A leucine sat amid charged and polar neighbors on a helix of the extracellular globin of Ridgeia piscesae, offering a nonpolar foothold to an 88-residue minibinder. The structures and binding effects described here were a prediction model's presumably sensible guesses, not measurements.

Target: MQLFITVLACVLAAANAESSVCCSYGDSRVVMAQWDAVFTASNGGKVTTGYALFSRLFELAPGAKDLFSRVNVGDMRSPQFSAQMVRVMTGLDLALNALADQPLLESLTGHMAAQHAARPGVTVDGFRMMEQSIMEIMPQLIDNFNPDAWSNCLHGVIDGISNGLS

Starting binder: MKKYKFDSFEEILAELDSFDNIDDLLDFLDFILFEDEDNFPIDEERLEEVLERAAKIIKRFPEYYKYFNNPTPLSHLLRLVLTKLRRR

A model of the two together, with the target as the first chain:
């Protein structure tokens, strides 16, 4: 009992930065498994899922389209835009597969944050809209979706990737 | 950050085969996977081929095992590459 109380307090202390929610090991494993089913789906899981996420993102934040002009967002069926869906889904896969390894997740999301900081117009609000898109789309794609596990784990990933943006 | 210009997938594969060390190979993969908007588009099928070939090339370098000792973006990218072969 005392060991569990001590461990819980340490987890809460680690989560005291800016409304962070604790991602337990159990929650991380649920998210990783549910994500893997979507990411590896045989019917173009990366491109199909990417389309759904970005279609919703552009409804939530229409101005975000301007960030994707170089990948031909005006024709979302184009090879250039489909390749961008692959890139984003691969980046998300990399981050979510690090959920159970906190030092690795921090190092990886820091690297990804530096990559995004080099891009003009990428903002914290844009990433918050993407987080909302993920939370709305994943339940449509995942049998027996676990909203608590995804809520607990996704925010820290998005916060880490968007750290240092305006 | 190195910038590359490719007009075909065959050029991407040729560049992939050209590296003589893992650090440069992993930096190239980071570019091609995440920052290559202006080049030849890599769809899902091409991504799987890039990862499969990269895994074979990486295994030819005796030092690749050292990347599993420390959590870094490069070690995670290496893990993704090797894991993709297992997930097939």
């Amino acid at each position: 009992m005392q060991l569990f109380i001590t461990v819980l307090a340490c987890v809460l202390a680690a989560a005291n930065a800016e409304s962070s929610v604790c991602c337990s090991y159990g929650d991380s494993r649920v998210v990783m498994a549910q994500w893997d089913a979507v990411f590896t789906a045989s019917n173009g899981g990366k491109v199909t899922t990417g389309y759904a996420l970005f279609s919703r993102l552009f409804e939530l934040a229409p101005g975000a389209k301007d960030l994707f002009s170089r990948v031909n967002v005006g024709d979302m069926r184009s090879p250039q835009f489909s390749a961008q869906m692959v890139r984003v889904m691969t980046g998300l896969d990399l981050a979510l597969n690090a959920l159970a390894d906190q030092p690795l997740l921090e190092s990886l999301t820091g690297h990804m944050a530096a990559q995004h900081a080099a891009r003009p117009g990428v903002t914290v609000d844009g990433f918050r809209m993407m987080e909302q898109s993920i939370m709305e789309i994943m339940p449509q794609l995942i049998d027996n979706f676990n909203p608590d596990a995804w809520s607990n784990c996704l925010h820290g990933v998005i916060d880490g990737i968007s750290n240092g943006l305006s | 950050m190195k910038k590359y210009k490719f007009d075909s997938f065959e050029e991407i594969l040729a560049e992939l085969d050209s590296f003589d060390n893992i650090d440069d190979l992993l930096d190239f993969l980071d570019f091609i996977l995440f920052e290559d908007e202006d080049n030849f588009p890599i769809d899902e099928e091409r991504l799987e081929e890039v990862l499969e070939r990269a895994a074979k090339i990486i295994k030819r370098f005796p030092e690749y095992y050292k990347y599993f000792n420390n959590p870094t973006p490069l070690s995670h990218l290496l893990r993704l590459v090797l894991t993709k072969l297992r997930r097939r």

That leucine, target L94, touched binder F34, H76 and L80, and its backbone formed a hydrogen bond with H76. Polar contacts surrounded this patch: binder D30 hydrogen-bonded to target H111 and Q115, while binder E37, D38, E48 and K84 formed salt bridges with target R119, R70, K46 and D93, respectively.

## Variant 1: longer acids

D30E+D36E was a poorer predicted binder than the start, which remained the working design. Binder E30 still hydrogen-bonded to target H111 and Q115, and position 36 exchanged a backbone hydrogen bond with target R87 for a salt bridge. These contacts did not readily explain the decline.

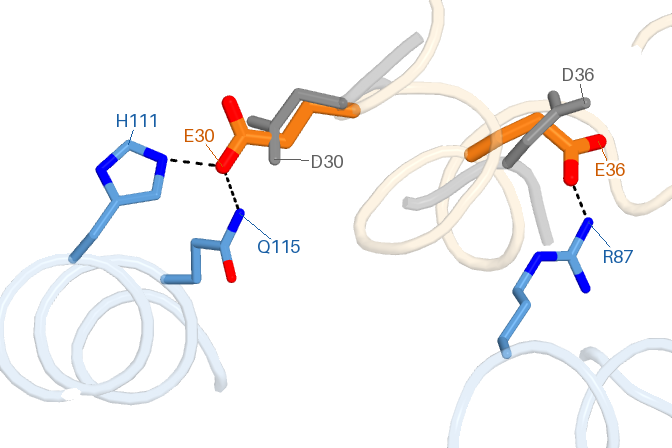
D30E+D36E, with old side chains gray, new ones orange, and target R87, H111 and Q115 blue. In every panel, a dashed line is a polar contact in that particular model; only those that persist from model to model count as bonds in the text.

## Variant 2: tyrosine and tryptophan

D30Y+H76W was computed to be strongly unfavorable. Binder Y30 lay against target H111 without hydrogen-bonding to it. Binder W76 reached target L108 and H111 but left N97, A98 and the L94 backbone. Larger rings may have been poor compensation for well-placed polar groups.

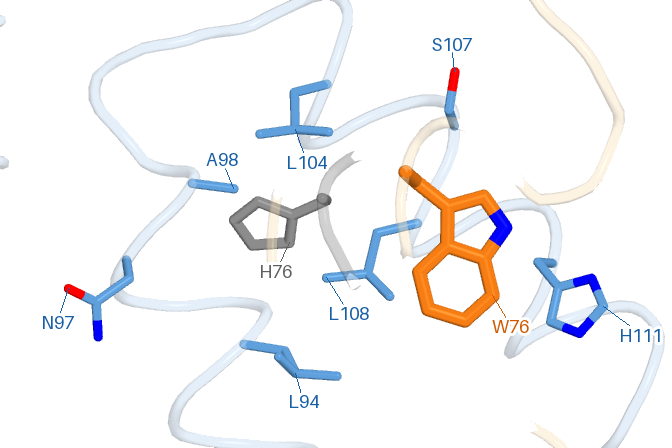
H76W among target L94, N97, A98, L104, L108 and H111.

## Variant 3: an acid and an amide

D30E+D38Q was expected to leave affinity about unchanged and was not kept. Binder E30 preserved the bonds to target H111 and Q115. Binder Q38 let go of target R70, but binder D36 took over that salt bridge, perhaps cushioning the loss, while binder E37 parted from target V71 and R119.

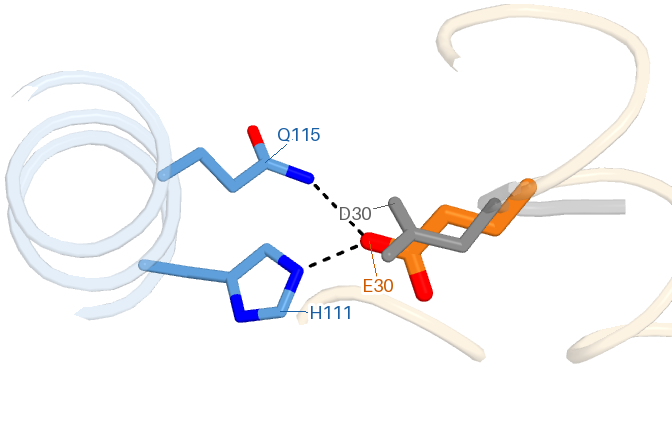
D30E beside target H111 and Q115.

## Variant 4: arginine and methionine

F34R+E44M was expected to be a much weaker binder, and it could not be placed reliably on the target. Binder F34 had covered target G91 and L94, and binder E44 had rested against target K46 and V47. Arginine plausibly suited the nonpolar patch badly, though the changes were not tested separately.

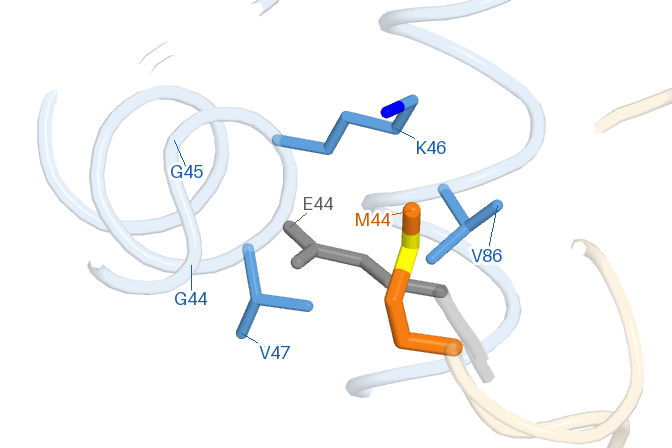
E44M laid onto the working design's pose, near target K46, V47 and V86.

## Variant 5: added rings

L33W+T72F was expected to reduce affinity greatly. Binder W33 leaned on target R87, which leucine had only grazed, while F72 found no lasting partner. The binder shifted and its D30 lost the hydrogen bond to target Q115, suggesting that the added bulk disturbed the fit.

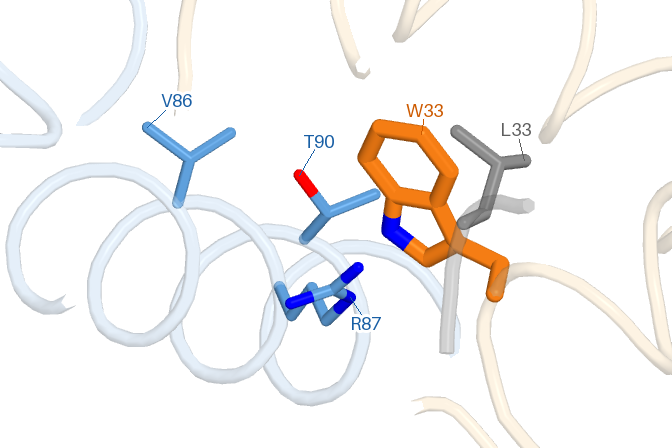
L33W near target V86, R87 and T90.

## Variant 6: phenylalanine and alanine

L77F+K84A was a far poorer predicted binder, with no dependable binding geometry. Alanine could replace neither binder K84's salt bridge to target D93 nor its contact with target F39. Binder L77 had just brushed target L94, and a rigid ring there may also have fitted poorly.

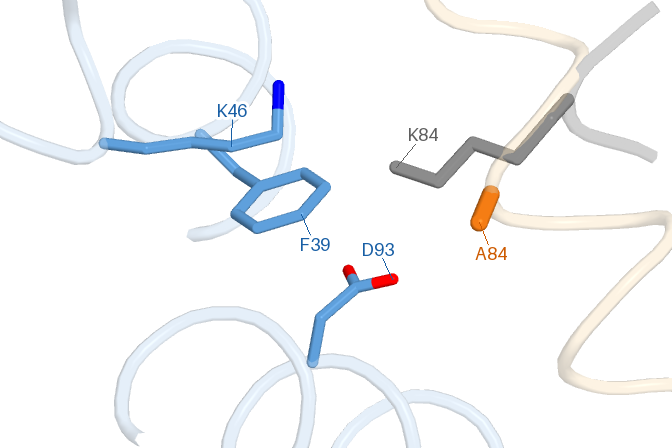
K84A laid onto the working design's pose, with target F39, K46 and D93.

## Variant 7: branched hydrocarbons

E35L+L47I was computed to be highly unfavorable. Binder L35 touched target Q115 instead of hydrogen-bonding to it, and binder I47 still met target V86. Such modest differences left the large decline unexplained, although isoleucine generally suits helices less well than leucine.

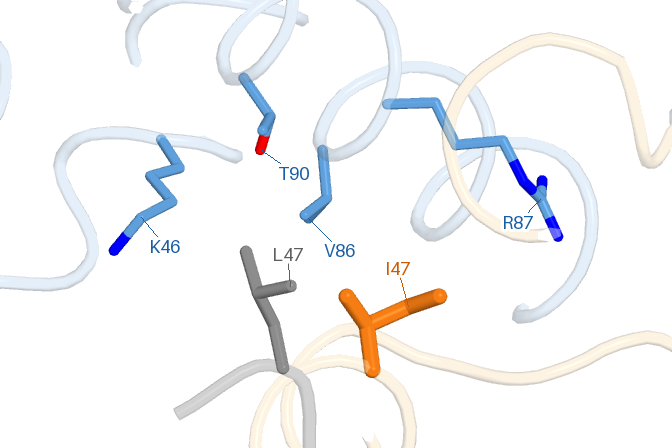
L47I amid target K46, V86, R87 and T90.

## Variant 8: acids made neutral

D43W+E48Q was expected to be a far weaker binder. Binder W43 gave its loop a new contact with target R87, whereas binder Q48 lost the salt bridge to target K46. New backbone hydrogen bonds to target R87 also appeared, so added contacts were no guarantee of a better prediction.

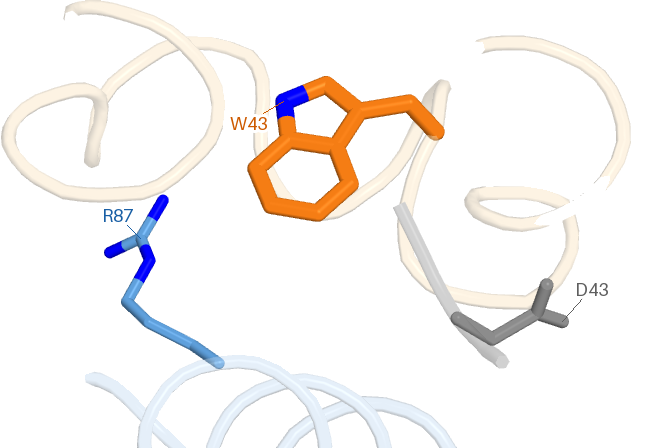
D43W beside target R87, with the old binder laid onto the new pose.

## Variant 9: glutamate and alanine

N39E+H76A was expected to reduce affinity. Binder position 39 had no stable contact before or after. Binder A76 touched target L94, L104 and L108, but lacked histidine's hydrogen bond and its reach to N97 and A98, a plausible source of the loss.

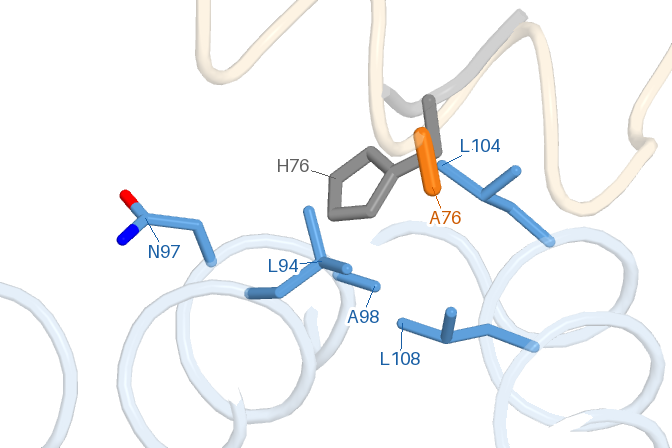
H76A among target L94, N97, A98, L104 and L108.

## Variant 10: near the C terminus

T83K+L85Y was a better predicted binder and became the working design. Neither position contacted the target steadily, before or after, so the benefit was presumably indirect. Elsewhere, binder F34 moved from target G91 toward M112 and Q115, and binder E37 gained a salt bridge with target R70.

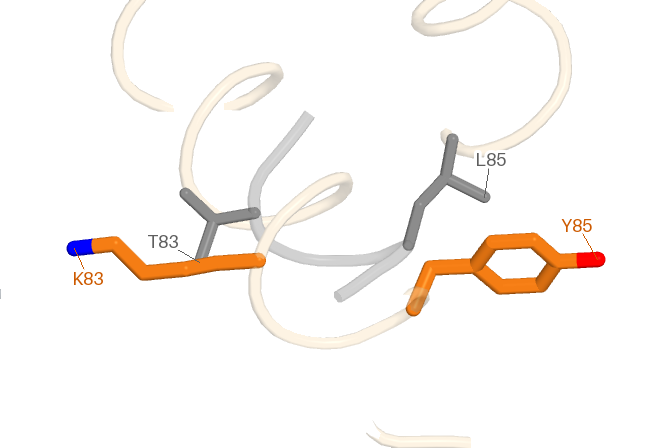
T83K+L85Y, with no target residue close enough to be drawn.

## Variant 11: small polar side chains

L33D+H76N was computed to be very unfavorable relative to the new working design, and its placement was uncertain. Binder L33 had by now settled against target T90, where aspartate may have been costly to bury. Asparagine at binder position 76 could offer hydrogen bonds, but no ring to lie between target L94 and L104.

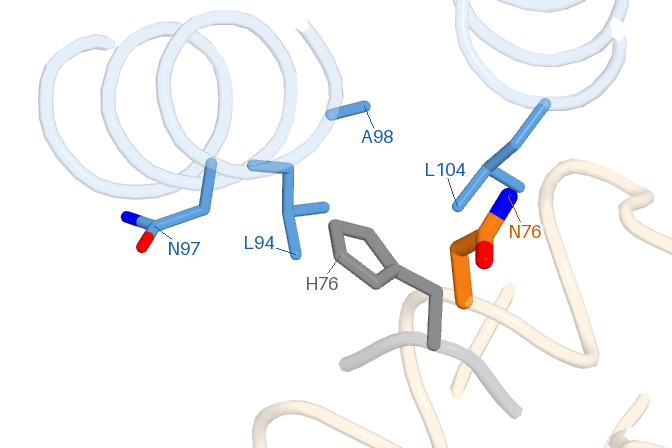
H76N laid onto the working design's pose, near target L94, N97, A98 and L104.

## Variant 12: less bulk, more charge

I32A+H76E was a much poorer predicted binder. In a shifted pose, binder A32 made a backbone hydrogen bond to target R87, but binder E76 retained only target L104 from histidine's former partners. A carboxylate probably suited this leucine-rich site poorly, and it could not donate a hydrogen bond to a backbone carbonyl.

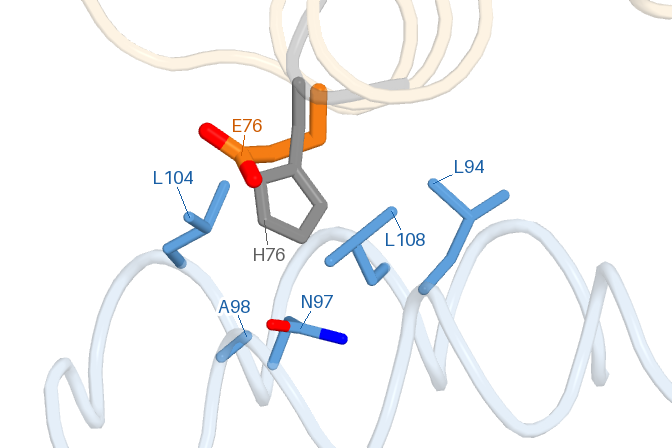
H76E with target L94, N97, A98, L104 and L108.

## Variant 13: hydroxyl groups

D38Y+L74T was expected to reduce affinity sharply. Binder Y38 surrendered target R70 to binder D36, and binder T74 lost leucine's glancing contact with target H111. A similar handover had accompanied the neutral result of variant 3, so that salt bridge alone seemed an insufficient explanation.

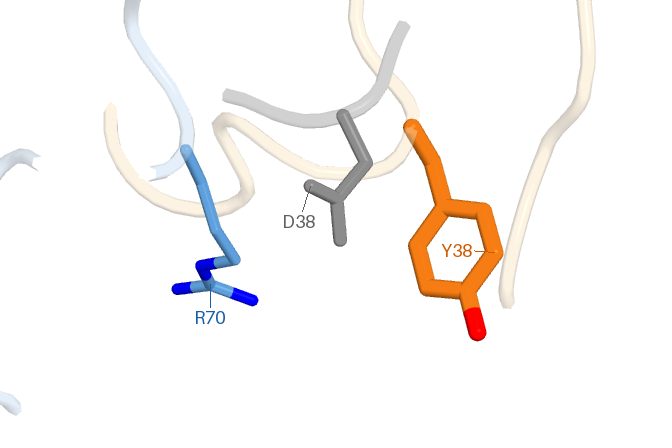
D38Y beside target R70.

## Variant 14: valine and tyrosine

E44V+K84Y was expected to enhance affinity, and both changes entered the working design. The pose shifted: binder E44 had hydrogen-bonded to the backbone of target K46 and V47, whereas V44 nestled against target P79, S82 and A83, with a main-chain hydrogen bond to P79. Compact valine plausibly suited these small residues. Binder Y84 kept hold of target D93, with a hydrogen bond replacing the salt bridge. Neither change could be credited alone.

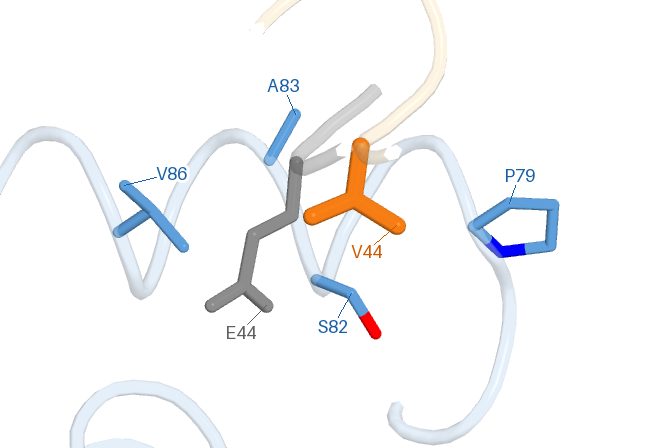
E44V near target P79, S82, A83 and V86, with the old binder laid onto the new pose.

## Variant 15: helical leucines

L47P+L80I was expected to be a much weaker binder. Binder P47 still touched target A83 and V86, but proline may have distorted its helix. Binder I80 kept target L94 and traded T90 and D93 for N97. The backbone hydrogen bonds from binder I32 and L33 to target R87 also disappeared.

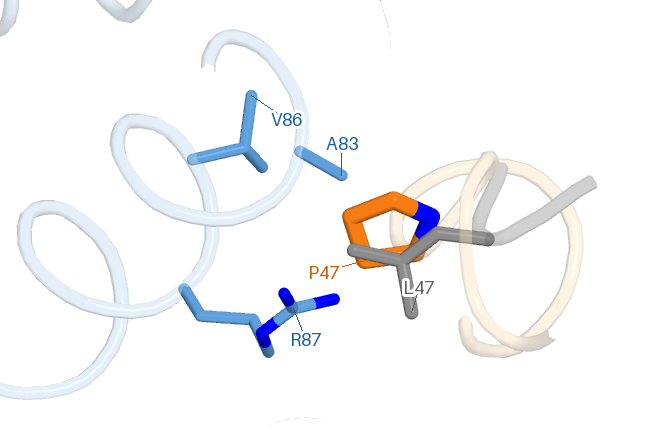
L47P beside target A83, V86 and R87.

## Variant 16: aspartate and arginine

E35D+Y84R was computed to be favorable and was carried forward. Binder R84 formed salt bridges with target D36 and D93 and lay against target F39; its broad, positive guanidinium group seemed well suited to spanning the acids. The shorter binder D35 gave up the hydrogen bond to target Q115, which thus appeared dispensable, while binder E48 regained its salt bridge with target K46. Arginine offered the clearer explanation, but its effect was not isolated.

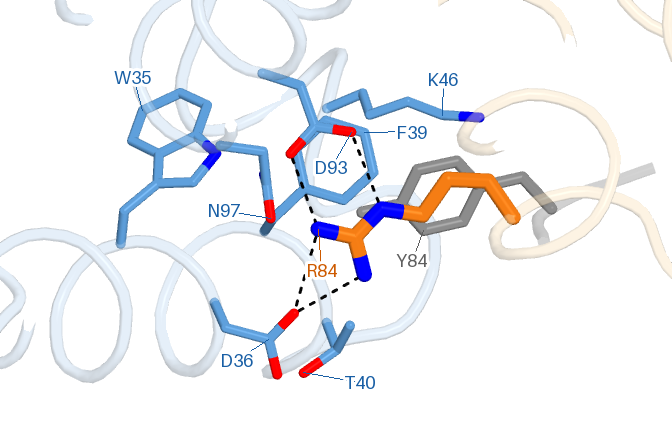
Y84R among target D36, F39, K46, D93 and N97.

## Variant 17: a ring and an acid

H76F+L80D was a poorer predicted binder than the working design. Binder F76 kept histidine's neighbors but could not hydrogen-bond to the target L94 backbone. Binder D80 still touched L94, yet put a negative charge close to target D93. Either the missing bond or the repulsion could have accounted for the decline.

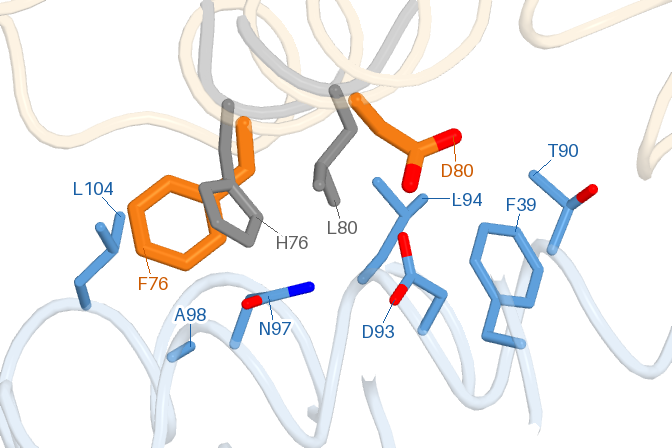
H76F+L80D near target D93, L94, N97, A98 and L104.

## The final design

The best design was variant 16, a far better predicted binder than the start, with a confidently modelled interface. It carried E35D+E44V+T83K+K84R+L85Y.

Final binder: MKKYKFDSFEEILAELDSFDNIDDLLDFLDFILFDDEDNFPIDVERLEEVLERAAKIIKRFPEYYKYFNNPTPLSHLLRLVLKRYRRR

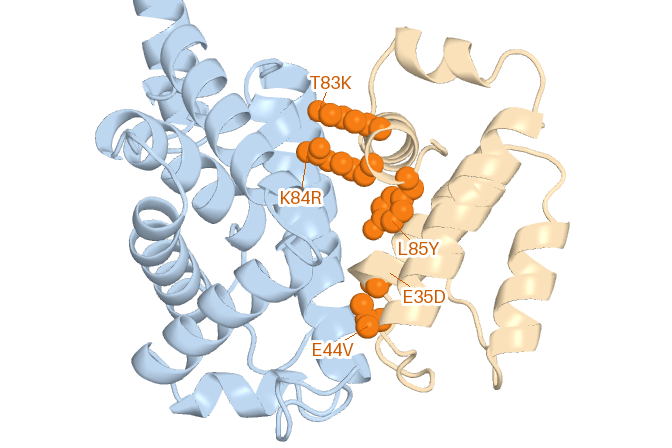
The final complex, with the target pale blue, the binder pale orange and side chains that differ from the start as orange spheres.

Because changes always came in pairs, preferences at single positions remained inferences. The predictions favored nonpolar cover for target L94 from binder F34, L77 and L80, together with histidine at 76, which combined ring packing with a hydrogen bond to the target backbone. Every variant that replaced this histidine fared worse. Along target P79 to V86, they favored a compact valine at binder position 44 and leucine at 47.

Around these patches, the predictions favored polar complementarity: binder R84 between target D36 and D93, binder E48 and Y85 at target K46, and an acid at binder position 30 for target H111 and Q115. Binder residues 32 to 39 held target R70, R87 and R119 largely through backbone hydrogen bonds, aided by a salt bridge from E37. The predictions argued against charges at binder positions 33, 34, 76 and 80, bulky rings at 30, 33 and 43, proline or isoleucine at 47, and a side chain at 84 too short to reach target D93.